# Substitutions in a minibinder against a DUF1566 domain-containing protein

The target was a DUF1566 domain-containing protein from Uliginosibacterium sp.

Target sequence: MQSRWLVLLALIAGIGAHPAFASRYVPSADGTEVTDAQTGLIWRRCTEGMVWDGQTCTGTPLNIVHSSAEALAKREAKASKKAWRLPSIKELKSLQVPDRPGELVEPAAFPGTPEMWFWSVFIDKPGVIDAFNLYFGYHTAKLGDGRDNPYGAVRLVRSGHPTRAKRK

Starting binder sequence: MKVTIPVPEPLDEDLDFDIEELEIISDDGIPFDVYAKRDGDNVIFIIEAYDEDDDLLDTAAPTYPIDAVAGRDITVELDD

The two are predicted to dock like this:
């Protein structure tokens, strides 16, 4: 008798936790964008060069120099009228799944994400380092730069919120 | 704004130093993140400063000889 009620209490707790925790990443209606409810960021679902087919990301990801990644972000922003940009290092790092081997992104939200160096927006002014990138690998996440990793993948991002200080 | 980074001594040459996050509040109370990247005998401190909306406000990547900074506080000035 008492054990059956404990199971019911666990189900009630599971119901409350399940909808809230399963909703961190919310796909857009067409599936091509993902809102991260934890950060308020809106991400392009597929790594650039790949295409959302309605179920997953297919095709070959771009592997391009940083100046081409910047040009891509500007072109996508102009074409879409959405503020697409390269992510900061912090924003890229926020995609890593904590406490999982391989430090991968959430595969349900970002299927087909390749094990590659991903470009950040951060350019170092001395002209020796170029730009910083982050490796998403099965067992490692590493900070790098364009000297050692002159080509990289791109995942575009935009802020999902205006602020009253910014909007004036 | 000024960022003060307490550099550990020794800098761990046996750890993967490629990504290390030091979350330090600036003297203006603006949050920022600091990452350390080893570059041969140097260390690069990669600094990203954010506004109250978590938008990137400013960046810096000063480079120091490891022997010059290990165990010291390093102050970096960022433009607002």
């Amino acid at each position: 008798m008492q054990s059956r009620w404990l199971v019911l209490l666990a189900l009630i707790a599971g119901i409350g936790a399940h909808p809230a925790f399963a909703s961190r990443y919310v796909p857009s209606a067409d599936g091509t964008e993902v809102t991260d409810a934890q950060t308020g960021l809106i991400w392009r679902r597929c790594t650039e060069g790949m295409v959302w087919d309605g179920q997953t990301c297919t095709g070959t990801p771009l592997n391009i120099v940083h100046s081409s990644a910047e040009a891509l972000a500007k072109r996508e922003a102009k074409a879409s009228k959405k503020a697409w940009r390269l992510p900061s290092i912090k924003e890229l790092k926020s995609l890593q799944v904590p406490d999982r081997p391989g430090e991968l992104v959430e595969p349900a939200a970002f299927p087909g994400t390749p094990e590659m160096w991903f470009w950040s927006v951060f350019i170092d002014k001395p002209g020796v380092i170029d730009a910083f990138n982050l490796y998403f690998g099965y067992h490692t996440a590493k900070l790098g730069d364009g000297r050692d990793n002159p080509y990289g993948a791109v995942r575009l991002v935009r802020s999902g919120h205006p602020t009253r200080a910014k909007r004036k | 704004m000024k960022v003060t980074i307490p550099v550990p001594e020794p800098l761990d040459e046996d750890l993967d130093f490629d990504i290390e996050e030091l979350e330090i509040i600036s003297d203006d109370g603006i949050p920022f993140d600091v990452y350390a990247k080893r570059d041969g005998d140097n260390v690069i401190f990669i600094i990203e400063a954010y506004d109250e909306d978590d938008d990137l406000l400013d960046t810096a990547a000063p480079t120091y000889p490891i022997d010059a900074v290990a165990g010291r506080d390093i102050t970096v000035e960022l433009d607002d």

Every structure and binding effect described here is a computed estimate, and none was measured.

1. The first candidate carried Ile46→Leu in the binder's third strand, where isoleucine rested against target Phe122, Phe132 and Leu143. It was predicted to bind more tightly and became the running best. Leucine kept both phenylalanines and exchanged Leu143 for target Ile89, while binder Ile44 gained contact with Phe132. Branching one carbon farther from the backbone probably suited this hydrophobic patch better.

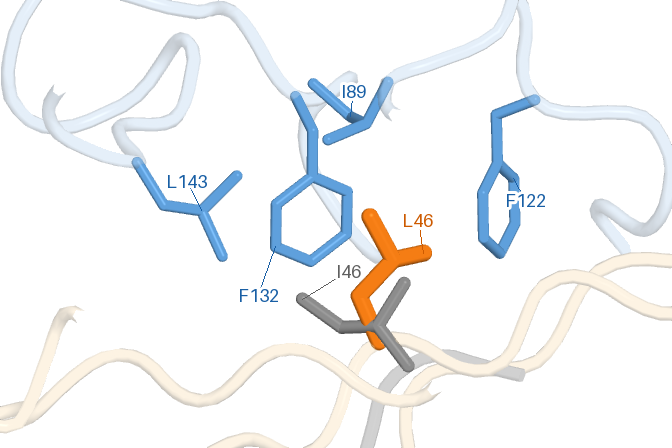
Ile46→Leu beside target Ile89, Phe122, Phe132 and Leu143, with the old side chain gray, the new one orange and target residues blue. Each close-up shows one of several predicted models, with close polar atoms joined by dashes; the text counts only contacts that most of the models share.

2. Next came Glu48→Asp + Asp80→Glu. Binder Glu48, also in the third strand, lay against target Ser88 and Ile89 and hydrogen-bonded to the backbone of Ile89 and Lys90; the terminal Asp80 had no lasting contact. This candidate was expected to be a weaker binder and was dropped. Neither new residue engaged the target, and binder Leu46 lost Phe122. Aspartate, one methylene shorter, probably could not reach the backbone amides, although the two substitutions were not separated.

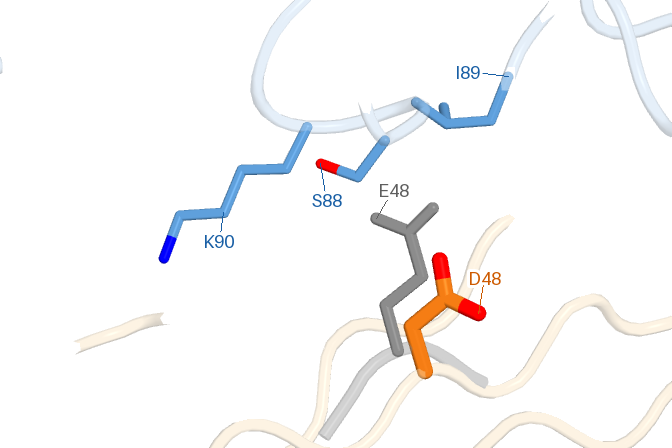
Glu48→Asp with target Ser88, Ile89 and Lys90.

3. Glu20→Lys + Glu48→Lys reversed two binder charges, one in a loop with no steady partner and one at the hydrogen bonds to target Ile89 and Lys90. The pair was predicted to bind far more weakly and was discarded. No reliable bound arrangement emerged. Lysine cannot accept hydrogen bonds from backbone amides and would bring positive charge near Lys90, making position 48 the likelier, though unproven, cause.

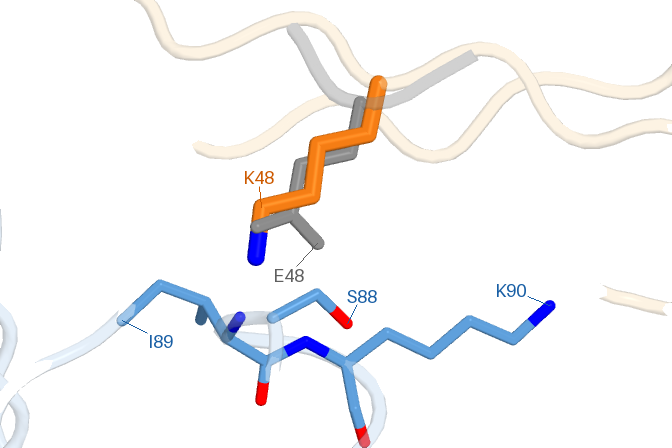
Glu48→Lys, superimposed on the earlier design's pose, with target Ser88, Ile89 and Lys90.

4. Asp53→Met altered a binder loop residue that touched target His161 and formed a salt bridge with Arg164. Predicted binding was essentially unchanged, so the running best stood. Methionine gave up the salt bridge but lay against His161 and hydrogen-bonded to it through the binder's backbone. The ion pair was apparently dispensable, or the new contact compensated for it.

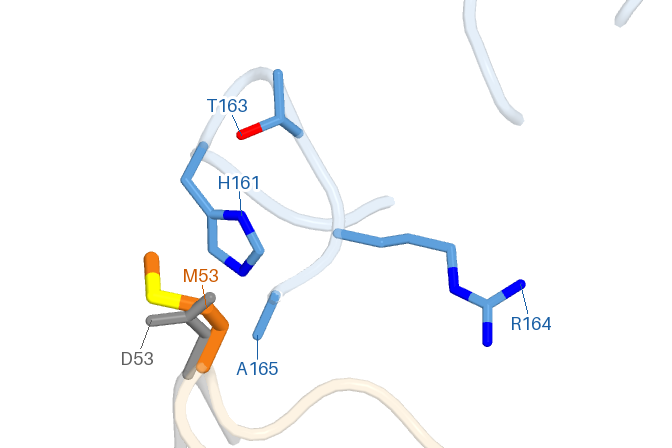
Asp53→Met with target His161, Thr163, Arg164 and Ala165.

5. In the binder's second strand, Pro31→Glu replaced a residue with no persistent target contact. The candidate was expected to be a stronger binder and became the running best. Glu31 formed a salt bridge with target Lys90, which already paired with binder Asp33, while binder Asp53 lost its bridge to Arg164. The added charge may have helped, but so may the removal of proline, which constrains a strand and lacks a backbone amide hydrogen.

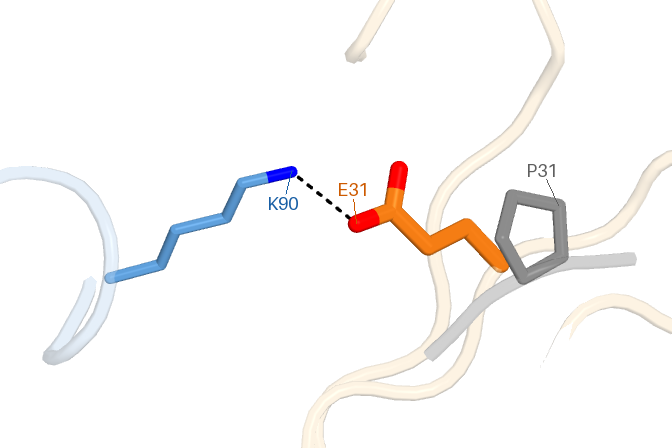
Pro31→Glu with target Lys90.

6. Asp54→Glu lengthened a binder loop residue then paired with target Arg164. The candidate was predicted to bind about as tightly as the running best and was not kept. Glu54 only grazed target Thr39, and binder Asp53 took over the salt bridge to Arg164. Neighboring acids in this loop seemed able to stand in for one another.

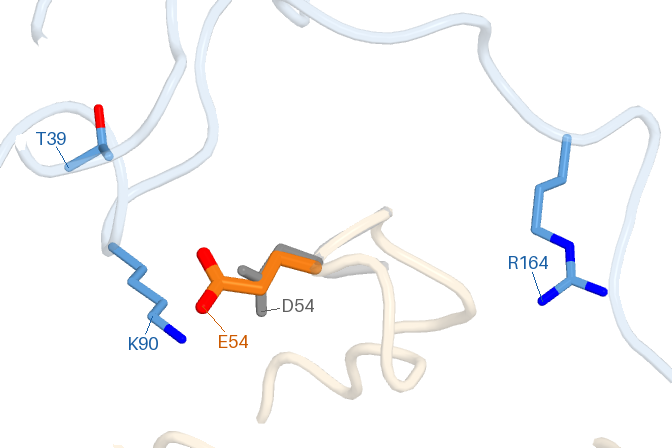
Asp54→Glu with target Thr39, Lys90 and Arg164.

7. Glu31→Lys + Glu52→Gln changed the binder glutamate bridging to target Lys90 and a loop glutamate that brushed target Lys166. No appreciable change in binding was predicted, and the running best remained. Neither replacement held a target contact. Unless the two effects cancelled, the salt bridge from position 31 mattered little, which suggested that the earlier gain there owed more to losing proline.

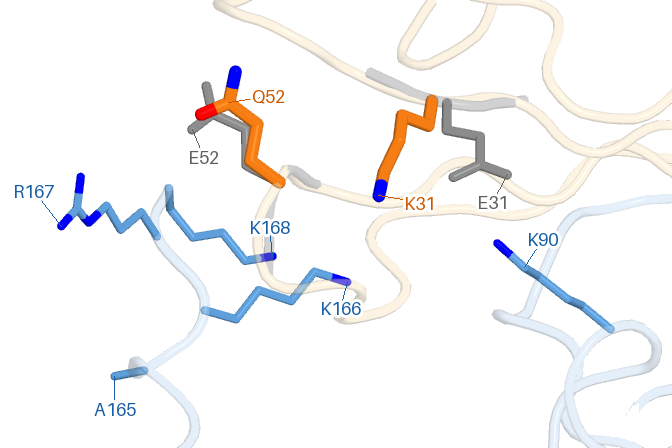
Glu31→Lys + Glu52→Gln with target Lys90 and Ala165 through Lys168.

8. Ile24→Ala + Asp67→Ser shortened or neutralized two binder loop residues, neither in steady contact with the target. This candidate was predicted to bind more tightly, and both substitutions entered the running best. The new residues also stayed clear of the target. Elsewhere, binder Glu48 gained contact with target Phe122, while binder Lys37 and Thr59 lost some of their interactions. These shifts did not explain the gain, and neither substitution could be credited alone.

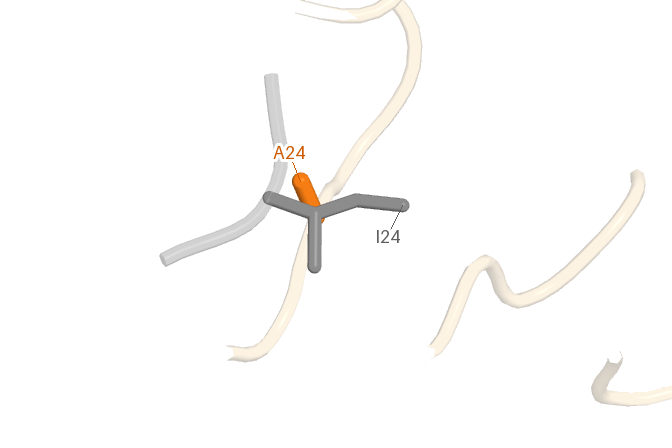
Ile24→Ala, with no target residue near enough to be drawn.

9. Glu48→Ile put a hydrophobic side chain where the binder's glutamate touched target Ser88, Ile89 and Phe122 and hydrogen-bonded to the backbone of Ile89 and Lys90. It was expected to be a much weaker binder and was rejected. The complex could no longer be modelled with confidence. This single substitution showed the importance of position 48 despite its partly nonpolar surroundings. Together with the aspartate and lysine candidates, it suggested a need for a hydrogen-bond acceptor long enough to reach the backbone of the target helix.

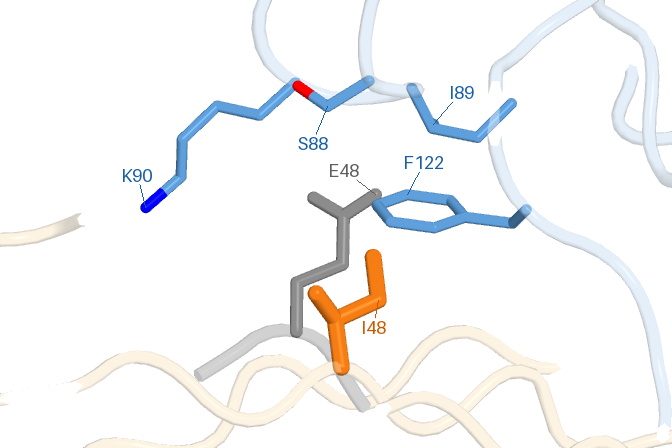
Glu48→Ile with target Ser88, Ile89, Lys90 and Phe122.

10. Lys37→Asn shortened a residue in the binder's second strand that lay along target Leu143 and Gly144, paired with Asp145 and sat near the like charge of Arg147. Far weaker binding was predicted, and the substitution was not retained. The candidate had no dependable placement on the target. Asparagine lacks both lysine's charge and its long aliphatic stem, and was plausibly too short and polar to cover Leu143 and Gly144.

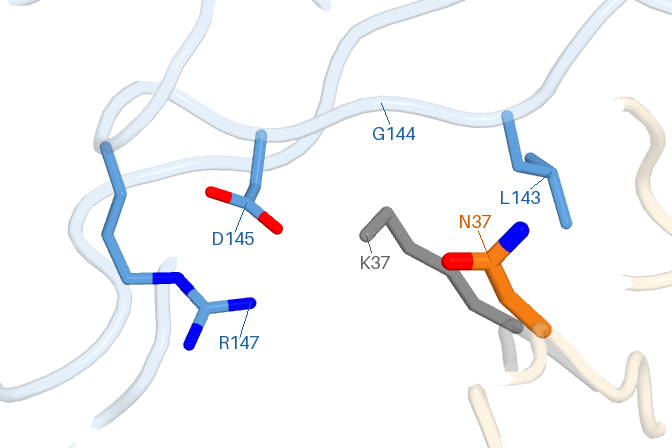
Lys37→Asn, superimposed on the earlier design's pose, with target Leu143, Gly144, Asp145 and Arg147.

11. Lys37→Met exchanged the same binder lysine, with its contacts to target Leu143, Gly144 and Asp145, for an uncharged chain of similar length. This was expected to be an equally good binder, and the running best kept lysine. Methionine preserved the contacts with Leu143 and Gly144 and added target Phe132. Losing the salt bridge may have been offset by that contact and by relief from repulsion with Arg147. Length and nonpolar surface thus appeared more important here than charge.

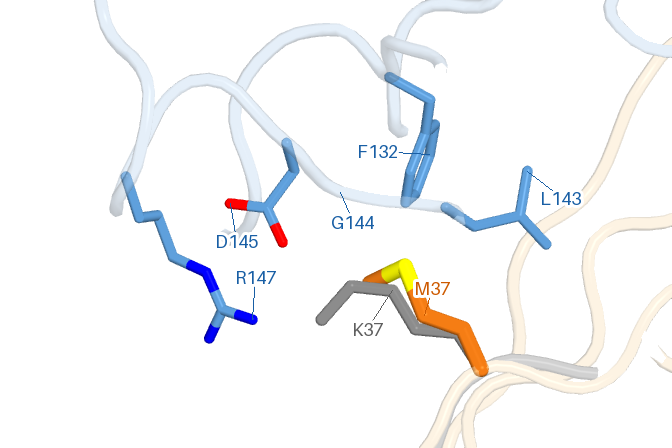
Lys37→Met with target Phe132, Leu143, Gly144, Asp145 and Arg147.

12. Asp51→Leu replaced a binder loop residue that made only glancing contact with target Arg164. The candidate was predicted to bind more weakly and was set aside. Leucine found no partner. Binder Glu48 lost target Phe122, and binder Asp55 and Thr59 lost hydrogen bonds to His161 and Lys125, although new backbone bonds formed to target Ala141 and Lys142. Aspartate may have helped shape its loop, a common role for this residue in turns.

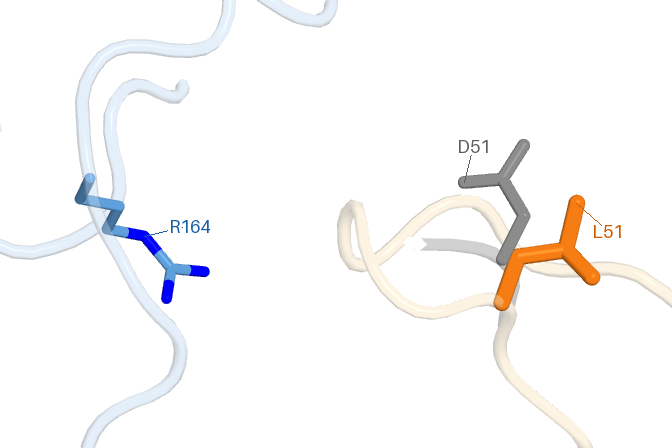
Asp51→Leu with target Arg164.

13. Asp53→Met + Asp54→Glu combined two earlier substitutions. In the running best, binder Asp53 made a backbone hydrogen bond to target His161 and a salt bridge with Arg164, while Asp54 had no regular partner. Predicted binding stayed level, and the pair was not adopted. Met53 only skimmed Arg164 and Glu54 remained free, so two individually neutral substitutions offered no evident benefit together.

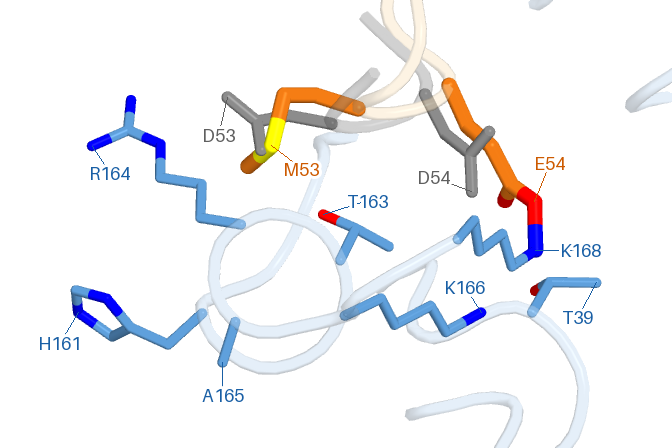
Asp53→Met + Asp54→Glu with target residues including His161, Thr163 and Arg164.

14. In Asp55→Thr + Thr63→Tyr, the binder's loop aspartate had hydrogen-bonded to target His161 and touched Thr163, while its fifth-strand threonine had just reached target Ile129. A weaker binder was expected, and the running best was unchanged. Thr55 lost both contacts, and binder Asp53 lost its backbone bond to His161. Tyr63, despite its size, still only grazed Ile129. A loosened hold on His161 was a plausible cause, but a cost from tyrosine could not be excluded.

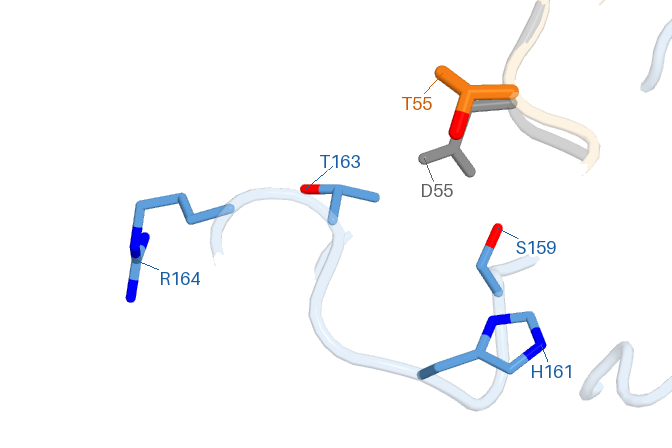
Asp55→Thr with target Ser159, His161, Thr163 and Arg164.

15. Asp58→Thr removed a charge from the binder's fourth strand, where aspartate formed a salt bridge with target Lys125. The candidate was predicted to bind comparably and was not carried forward. Threonine made no stable contact and binder Thr59 lost its backbone bond to Lys125, while binder Asp18 gained contact with target Thr140. The links to Lys125 probably contributed little, as is common for surface ion pairs competing with water.

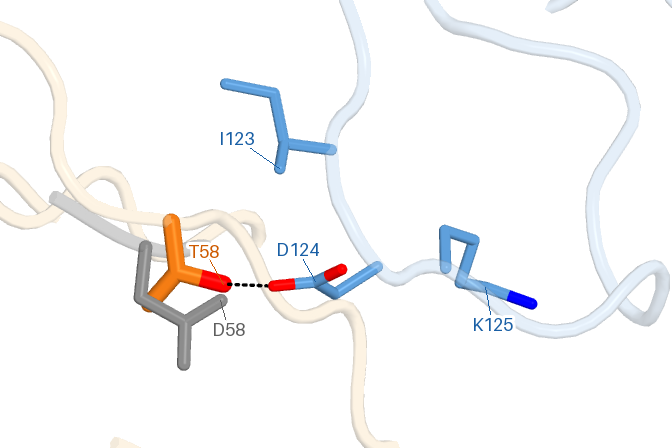
Asp58→Thr with target Ile123, Asp124 and Lys125.

16. Asp53→Met was applied alone to the present running best, in which the binder's aspartate bonded to target His161 and Arg164. Once again the prediction showed no real difference, and aspartate stayed. Methionine rested against His161 without either polar interaction, supporting the view that this position did not need a charge.

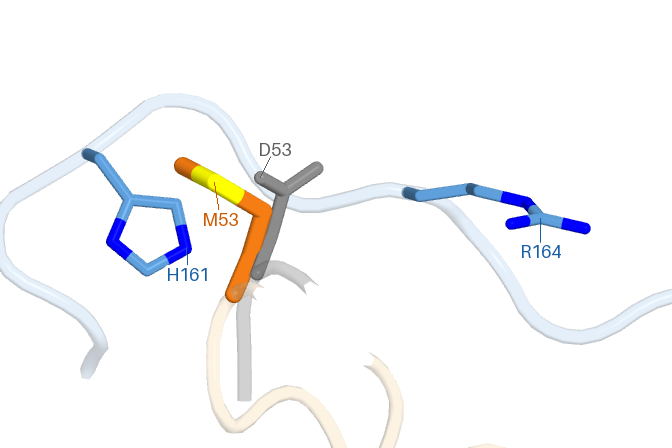
Asp53→Met with target His161 and Arg164.

The overall best was the eighth candidate, which carried Ile24→Ala + Pro31→Glu + Ile46→Leu + Asp67→Ser. It was predicted to bind far more tightly than the starting design, with a confidently modelled interface.

Final binder sequence: MKVTIPVPEPLDEDLDFDIEELEAISDDGIEFDVYAKRDGDNVIFLIEAYDEDDDLLDTAAPTYPISAVAGRDITVELDD

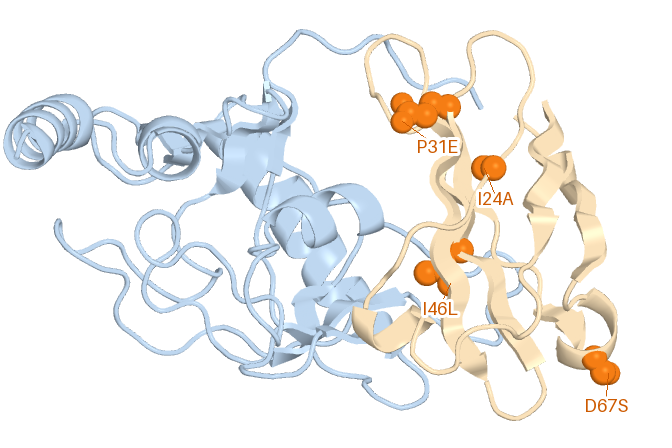
The final complex, with the target pale blue, the binder pale orange and side chains differing from the start as orange spheres.

The predictions favored a binder that covered the target's hydrophobic patch of Ile89, Phe122, Phe132 and Leu143. Leucine served better than isoleucine at binder position 46, with Ile44 and Ala61 also meeting the patch. Two other binder positions appeared critical. Position 48 called for glutamate, reaching the backbone of target Ile89 and Lys90, and every candidate that replaced it was predicted to bind more weakly. Position 37 needed a long side chain, lysine or methionine, across target Leu143 and Gly144, and did not tolerate asparagine.

At the margins, the predictions favored keeping binder Asp51 and, less certainly, Asp55, and avoiding proline at position 31. Binder Ala24 and Ser67 were favored as a pair, for reasons the contacts left unclear. Salt bridges from binder positions 31, 53, 54 and 58 to the target's lysines and arginines could be lost with little predicted effect, so close nonpolar fit and hydrogen bonds to the target helix seemed to matter more than peripheral charge pairs.